# Side-chain changes in a helical minibinder for a lipoyl-binding domain

The starting design is a helical minibinder of 94 residues, and the model cannot place it with confidence on its target, a lipoyl-binding domain-containing protein from an Actinomycetes bacterium. All structures and changes in binding described here come from computation, not experiment.

Target sequence: MASLIEHGEDLLVPERMIVAPGVGVFRTIGLNENSKLEAGQTVGMLDGPGTSVPIVSPFSGNLTSIIVEDGERLREGQPVAWLRVN

Starting binder sequence: SRREKIREIFERQFERLEKKLEIAEKYEGEIDDEEFERLLKKLKNLIKIIYKYIDEFEYDGAAMIDELNQSAFELVRKLAEIVKKYEEEEEEEQ

The two are predicted to dock like this:
Amino acid sequence: MASLIEHGEDLLVPERMIVAPGVGVFRTIGLNENSKLEAGQTVGMLDGPGTSVPIVSPFSGNLTSIIVEDGERLREGQPVAWLRVN
Amino acid sequence: SRREKIREIFERQFERLEKKLEIAEKYEGEIDDEEFERLLKKLKNLIKIIYKYIDEFEYDGAAMIDELNQSAFELVRKLAEIVKKYEEEEEEEQ
């Protein structure tokens, strides 16, 4: 019996990555480990010159960690958080 | 470092993917199914691409690795369905 077919439901990647949509300074909104998120929910803010852009989760799930620190300058595509989906 | 910690998470996911490929490859040549062969070839190619992104890991590659992993595991799921049908047919013939 091949484990390939035994783990059909287990084949989903259990953690998905939320990345910064652009350059800016990360500002926490007080979410912590194991916060439950809905798809489209804001996980933090990205502050730039004259702008403040929400970093949103495209997935529903539980936040396993926020990788970046409040006040840290982020690059576009930089990993911000891990989320355990559904 | 933070970058290395993220890389290690992707490496662990990649190791799971390699194990699934190894299992699927055992059926290569036994399953006479064009879709199986096509999907397995796609998976092999995708794994090479994922490896390269992980090996040369930069932050701006993280979103790509994440998306490629999702695609690769979906290929594994489809391959698993074909293997399941093959094994059921072999049991019925016995």
């Amino acid at each position: 019996m091949a484990s390939l077919i035994e783990h059909g439901e287990d084949l989903l990647v259990p953690e998905r990555m939320i990345v910064a949509p652009g350059v800016g300074v990360f500002r926490t909104i007080g979410l912590n480990e194991n916060s439950k998120l809905e798809a489209g929910q804001t996980v933090g803010m990205l502050d730039g010159p004259g702008t403040s852009v929400p970093i949103v989760s495209p997935f529903s799930g539980n936040l396993t960690s926020i990788i970046v620190e409040d006040g840290e300058r982020l690059r576009e595509g930089q990993p911000v958080a891990w989320l355990r989906v559904n | 470092s933070r970058r290395e910690k993220i890389r290690e998470i992707f490496e662990r996911q990649f190791e799971r993917l390699e194990k699934k490929l190894e299992i699927a490859e055992k059926y290569e040549g036994e399953i006479d199914d064009e879709e199986f062969e096509r999907l397995l070839k796609k998976l092999k190619n995708l794994i090479k691409i994922i490896y390269k992104y992980i090996d040369e890991f930069e932050y701006d590659g993280a979103a790509m690795i994440d998306e490629l992993n999702q695609s690769a595991f979906e290929l594994v799921r489809k391959l698993a369905e074909i293997v399941k049908k093959y094994e059921e047919e072999e049991e019925e013939e016995q």

Every mutation is in the binder. Each variant is built on and compared with the parent sequence, meaning the best design up to that point.

## Positions along helices 1 and 3

The first variant combines Ala63Tyr, Phe73Glu and Arg77Val in helix 3, and predicted binding is essentially unchanged. Exchanging a ring for an acid and a base for a hydrophobic group, while enlarging an alanine, leaves the binder's placement uncertain. The parent sequence is retained.

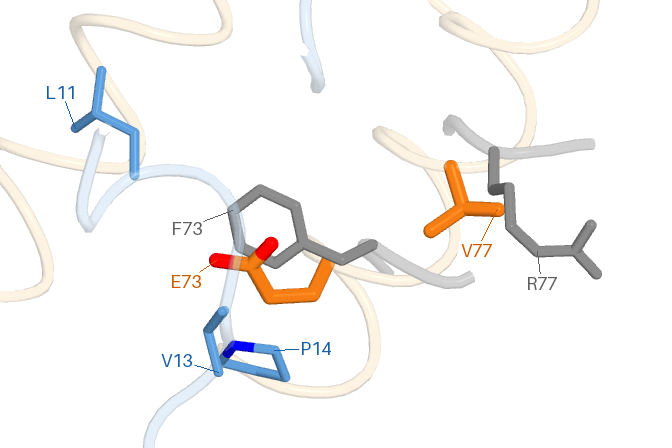
Phe73Glu and Arg77Val with target Leu11, Val13 and Pro14; in the close-ups, old side chains are gray, new ones orange and target residues blue. Only one of the repeated predictions is pictured each time, with dashes for its possible hydrogen bonds; the text follows the consensus of the predictions, so the two can differ.

Gln13Asn, in helix 1, is computed to be neutral and is not kept. It shortens an amide side chain by one carbon, and neither form docks reliably.

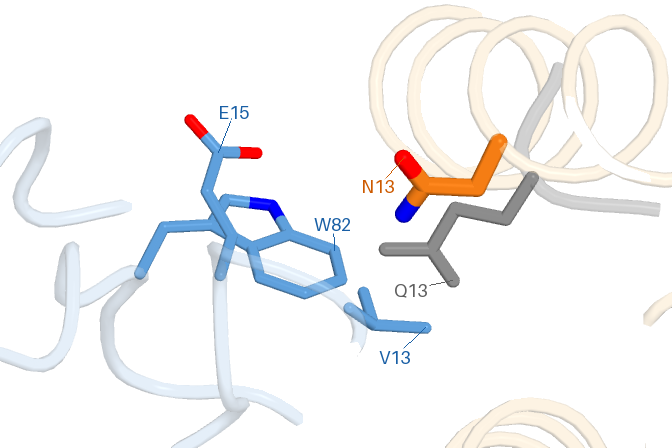
Gln13Asn with target Val13, Glu15 and Trp82.

With Gln70Val in helix 3, the modelled interface is no better and no worse. A contact does emerge, as the valine rests against target Arg16, but this small nonpolar group is not enough to displace the parent sequence.

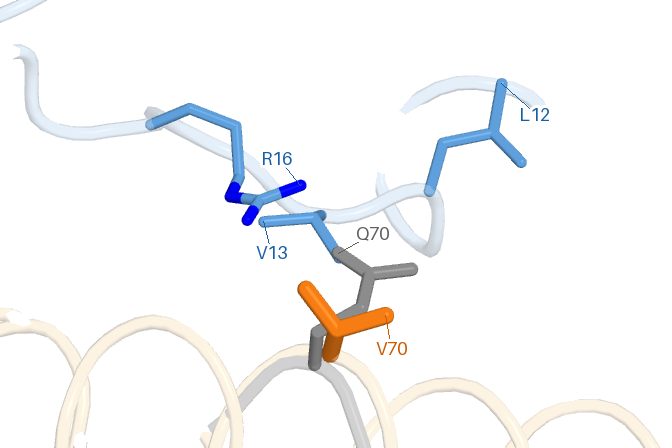
Gln70Val with target Leu12, Val13 and Arg16.

Together, Ile6Asn in helix 1 and Tyr59Arg and Ala62Gly in helix 3 are expected to hurt. They remove nonpolar surface and introduce a helix-weakening glycine, though without a settled pose these are only possible causes.

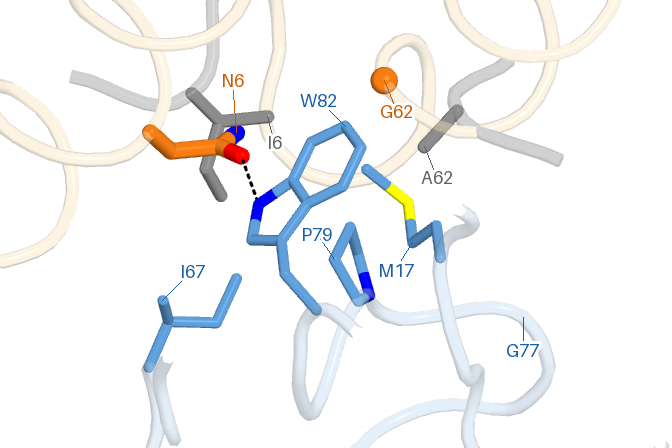
Ile6Asn and Ala62Gly with target Met17, Ile67, Gly77, Pro79 and Trp82.

Phe10Glu and Arg16Lys in helix 1, joined by Asp66Ser in helix 3, are predicted to diminish binding. The largest chemical change is from ring to charge at position 10, but there are no dependable contacts by which to assign the loss.

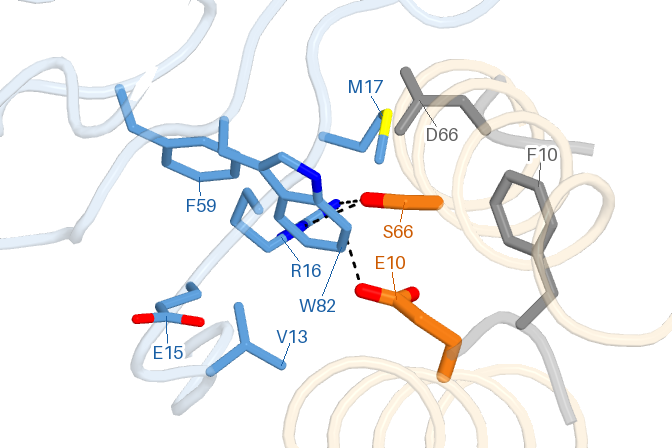
Asp66Ser and Phe10Glu with target Val13, Glu15, Arg16, Met17, Phe59 and Trp82.

The combination of Ile6Thr, Tyr59Phe and Ala63Ser is computed to be unfavorable. Binder positions 6 and 63 gain hydroxyl groups and position 59 loses one, while the docking remains unresolved.

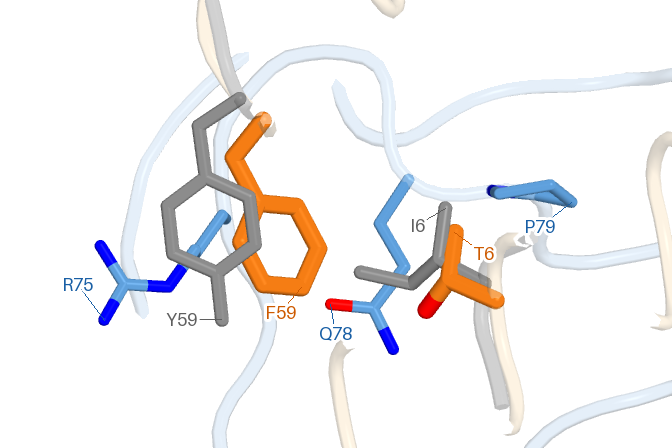
Tyr59Phe and Ile6Thr with target Arg75, Gln78 and Pro79, the old binder superimposed on the new pose.

When Arg2Leu and Phe10His are made in helix 1, the modelled interface deteriorates. The pair removes a positive charge and makes an aromatic ring more polar. Either could matter, and no trustworthy pose distinguishes them.

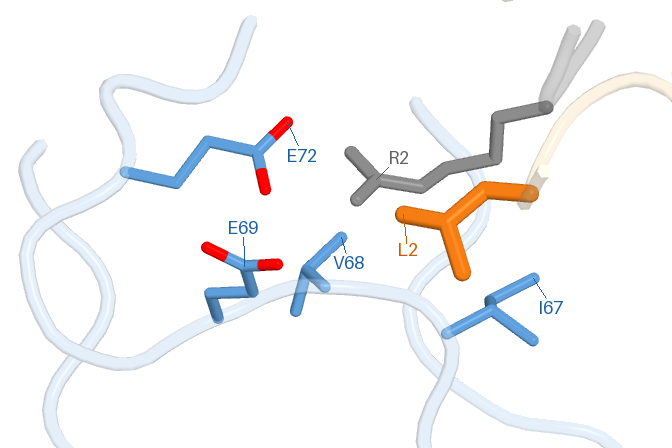
Arg2Leu with target Ile67, Val68, Glu69 and Glu72.

Glu87Met is expected to make little difference. Replacing an acid with a flexible nonpolar chain near the end of helix 3 does not settle the binder on the target.

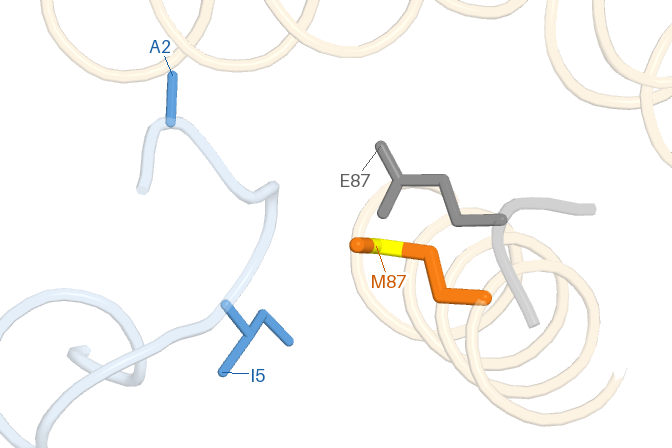
Glu87Met with target Ala2 and Ile5.

Ile6Phe, Gln13Leu and Ala63Met jointly lower predicted binding. All three add bulk or nonpolar character without producing a defined complex, so simply offering more hydrophobic surface appears insufficient.

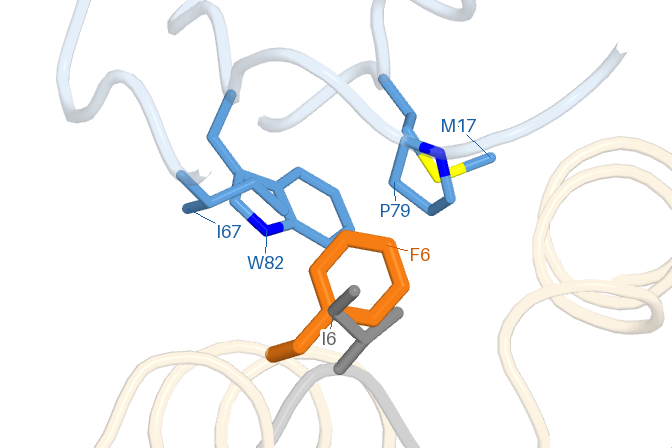
Ile6Phe with target Met17, Ile67, Pro79 and Trp82.

A variant carrying Gln13Met, Ala62Val and Phe73Asn is expected to hurt. Helix 3 loses a ring and gains a β-branched residue, which helices tolerate less well than alanine, but there are no firm contacts to explain the result. The starting design remains the parent sequence.

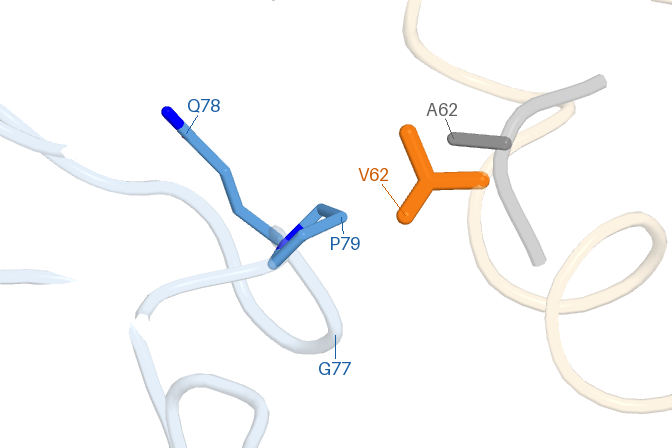
Ala62Val with target Gly77, Gln78 and Pro79, the old binder superimposed on the new pose.

## Around target Arg16, Met17 and Trp82

Ile9Pro in helix 1 and Gln70Phe in helix 3 are predicted to boost binding greatly, and both enter the parent sequence. Neither old residue had an assignable partner. Now the proline lies against target Trp82, and the phenylalanine against target Arg16. Proline usually disturbs a helix, but its ring stacks well on tryptophan, while phenylalanine offers arginine a broader surface than valine does. These pairings plausibly fix the binder's orientation, although this variant cannot divide the credit.

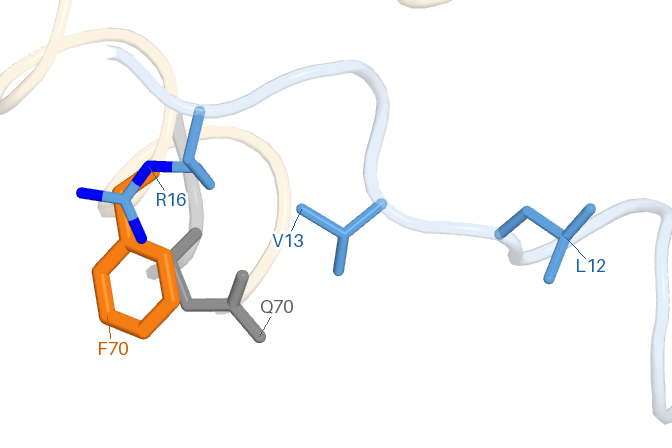
Gln70Phe with target Leu12, Val13 and Arg16.

With Ile6Val, Gln13Asn and Asp66Gln, the modelled interface improves substantially, and all three are carried forward. Binder Val6 keeps the isoleucine's contacts with target Ile67 and Pro79. Binder Asn13 preserves a hydrogen bond to the backbone of target Glu15 but loses contact with target Pro14. Binder Gln66 gives up the aspartate's salt bridge and packing with target Arg16, while still touching target Met17 and hydrogen-bonding to its backbone.

Elsewhere, binder Pro9 reaches target Glu15, and binder Arg16 gains a salt bridge to target Asp10 and a hydrogen bond to its backbone. Shorter side chains may let helix 1 seat more closely, but no single mutation can be credited. Gln13Asn alone was neutral in the starting design.

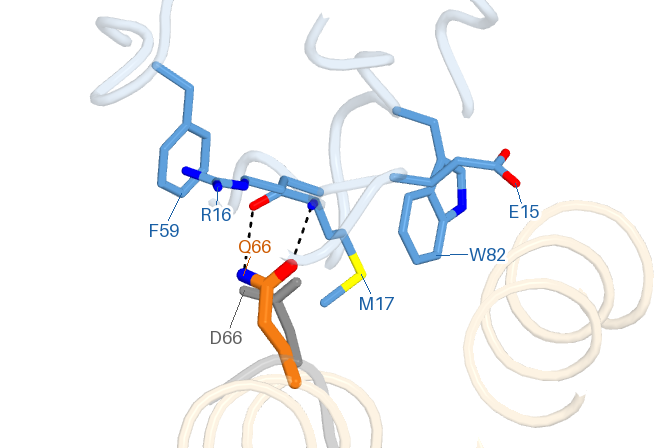
Asp66Gln with target Glu15, Arg16, Met17, Phe59 and Trp82.

Phe10Gln leaves predicted binding about where it was and is not adopted. The binder's phenylalanine touches target Met17 and Trp82, whereas glutamine touches only the tryptophan. Binder Asn69 picks up target Val13, and the salt bridge between binder Arg16 and target Asp10 disappears. Neither that bridge nor the ring at position 10 seems essential.

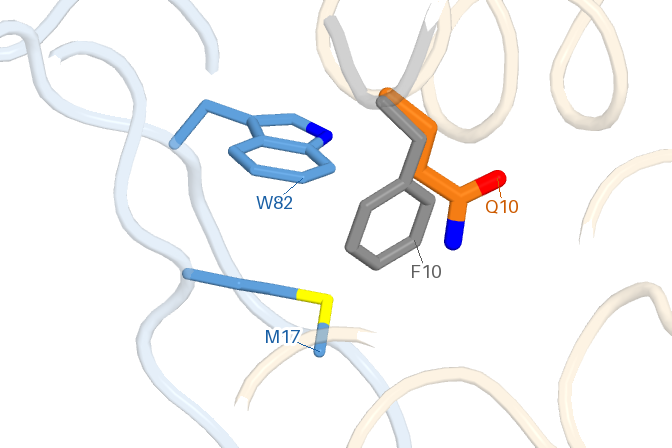
Phe10Gln with target Met17 and Trp82.

Phe10Arg paired with Val83Arg is computed to be strongly unfavorable. Like glutamine, arginine at position 10 keeps target Trp82 and loses target Met17, and the bridge to target Asp10 again breaks. In helix 3, binder Val83 packs against target Leu4, whereas its replacement only grazes target Leu4 and Ile5. Binder Lys20 and Ile23 also lose that leucine, though binder Tyr59 gains target Arg75. Disruption of the nonpolar patch around the leucine is a plausible cause, but the charge at position 10 may contribute. The variant is discarded.

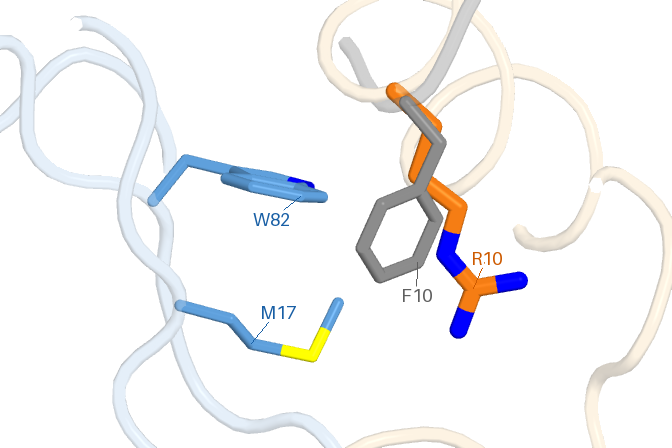
Phe10Arg with target Met17 and Trp82.

Gln66Tyr and Asn69Phe, both in helix 3, have no appreciable effect on predicted binding. The tyrosine retains the hydrogen bond to the backbone of target Met17, adds one to that of target Glu15, and packs against target Val13 and Arg16 instead of Met17. The phenylalanine covers target Val13, which the asparagine only brushed.

Helix 1 adjusts too. Binder Val6 gains a backbone hydrogen bond to target Trp82, and binder Asn13 meets target Val13 and switches from the backbone of target Glu15 to its side chain. However, binder Phe10 loses target Met17, and the bridge to target Asp10 breaks. Gains and losses apparently cancel, and the parent sequence stands.

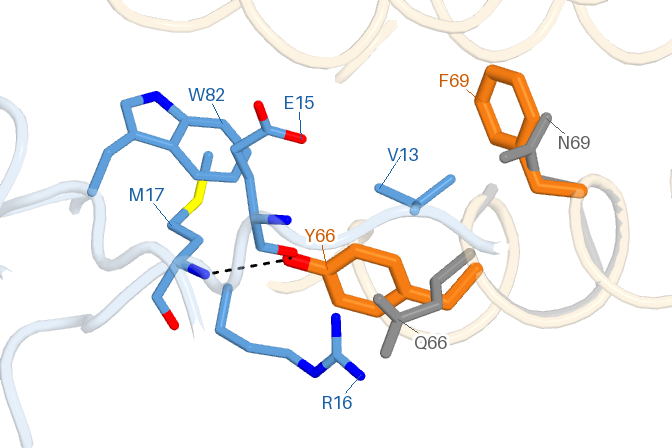
Gln66Tyr and Asn69Phe with target Val13, Glu15, Arg16, Met17 and Trp82, the old binder superimposed on the new pose.

Pro9Asn is predicted to diminish binding sharply and is rejected. The binder's proline nestles against target Glu15 and Trp82, but with asparagine the model can no longer place the binder reliably. This single change shows how much the prediction depends on position 9, probably through ring packing, the shape proline imposes on helix 1, or both.

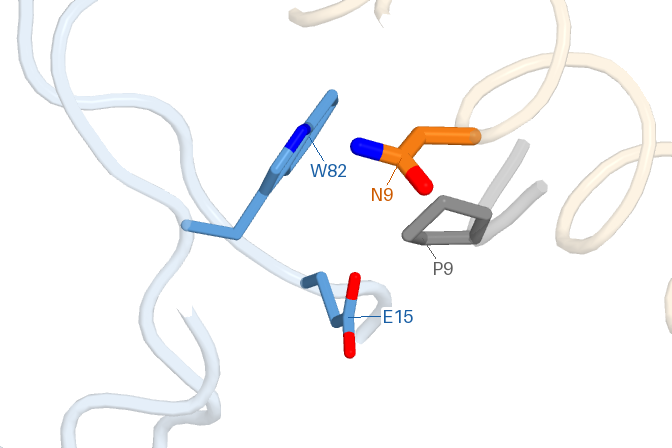
Pro9Asn with target Glu15 and Trp82.

## Along the target segment from Leu4 to Glu15

Arg16Gln, in helix 1, is expected to help and joins the parent sequence. Glutamine keeps the arginine's contact with target Pro14 but forfeits both the salt bridge to target Asp10 and the hydrogen bond to its backbone. Binder Arg77 also loses target Leu11. The contacts alone do not explain the gain, although a shorter, neutral chain may cost less to immobilize and strip of water.

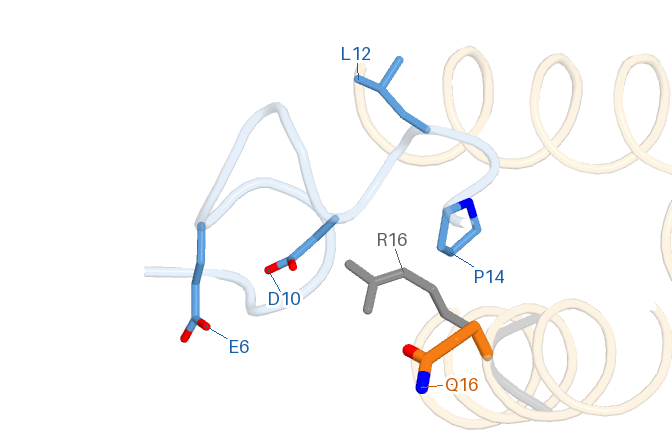
Arg16Gln with target Glu6, Asp10, Leu12 and Pro14.

Asn13Tyr, Lys20His and Ile23Trp, all in helix 1, make the modelled interface deteriorate severely. The tyrosine keeps the asparagine's contacts with target Glu15, adds a hydrogen bond to that side chain, and spreads over target Val13 and Pro14. The histidine trades the lysine's hydrogen bond to the backbone of target Asp10 for one to target His7, and touches target His7, Asp10 and Leu11. The tryptophan meets target His7 in place of Leu4.

Binder Val76 and Arg77 gain target Leu11, but established contacts vanish: binder Pro9 with target Glu15, binder Gln16 with target Pro14, and binder Phe70 with target Phe59. The added bulk may shift the helices out of their fit, though no one ring can be blamed. None of the three is kept.

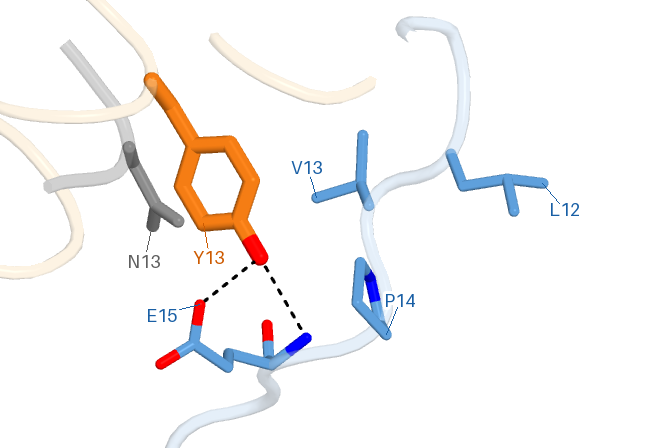
Asn13Tyr with target Leu12, Val13, Pro14 and Glu15.

## The interface as a whole

The best design carries Ile6Val, Ile9Pro, Gln13Asn, Arg16Gln, Asp66Gln and Gln70Phe. It is predicted to bind far better than the starting design, and it docks with confidence through helices 1 and 3.

Final binder sequence: SRREKVREPFERNFEQLEKKLEIAEKYEGEIDDEEFERLLKKLKNLIKIIYKYIDEFEYDGAAMIQELNFSAFELVRKLAEIVKKYEEEEEEEQ

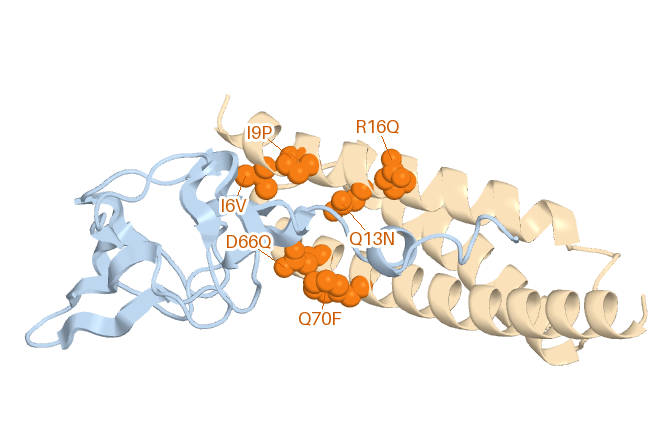
The final complex, with the target pale blue, the binder pale orange and side chains that differ from the start shown as orange spheres.

The predictions most clearly favor proline at binder position 9, against target Trp82 and Glu15. Its partner in the improved designs is phenylalanine at position 70, which finally contacts target Val13, Arg16 and Phe59. Around these, the models favor a compact hydrophobic residue at position 6 for target Ile67 and Pro79, and neutral hydrogen-bonding side chains at positions 13 and 66 for the backbone of target Glu15 and Met17, although these three were improved only as a group. Position 16, beside target Pro14, is predicted to prefer glutamine to arginine. Position 10 accepts phenylalanine or glutamine, and positions 66 and 69 together tolerate aromatic rings without computed benefit.

The final model also retains binder Phe73 on target Leu12 to Pro14, binder Ile23 on target Leu4, and binder Ala80 on target Ile5 and Leu11. Binder Arg2, Arg12 and Asp60 form salt bridges with target Glu72, Glu15 and Arg75, respectively, though their individual worth is untested.

The predictions argue against replacing Pro9, placing arginines at binder positions 10 and 83 together, or crowding positions 13, 20 and 23 with rings. They favor preserving the packing on target Trp82 and the neighboring backbone hydrogen bonds over adding contacts or salt bridges for their own sake.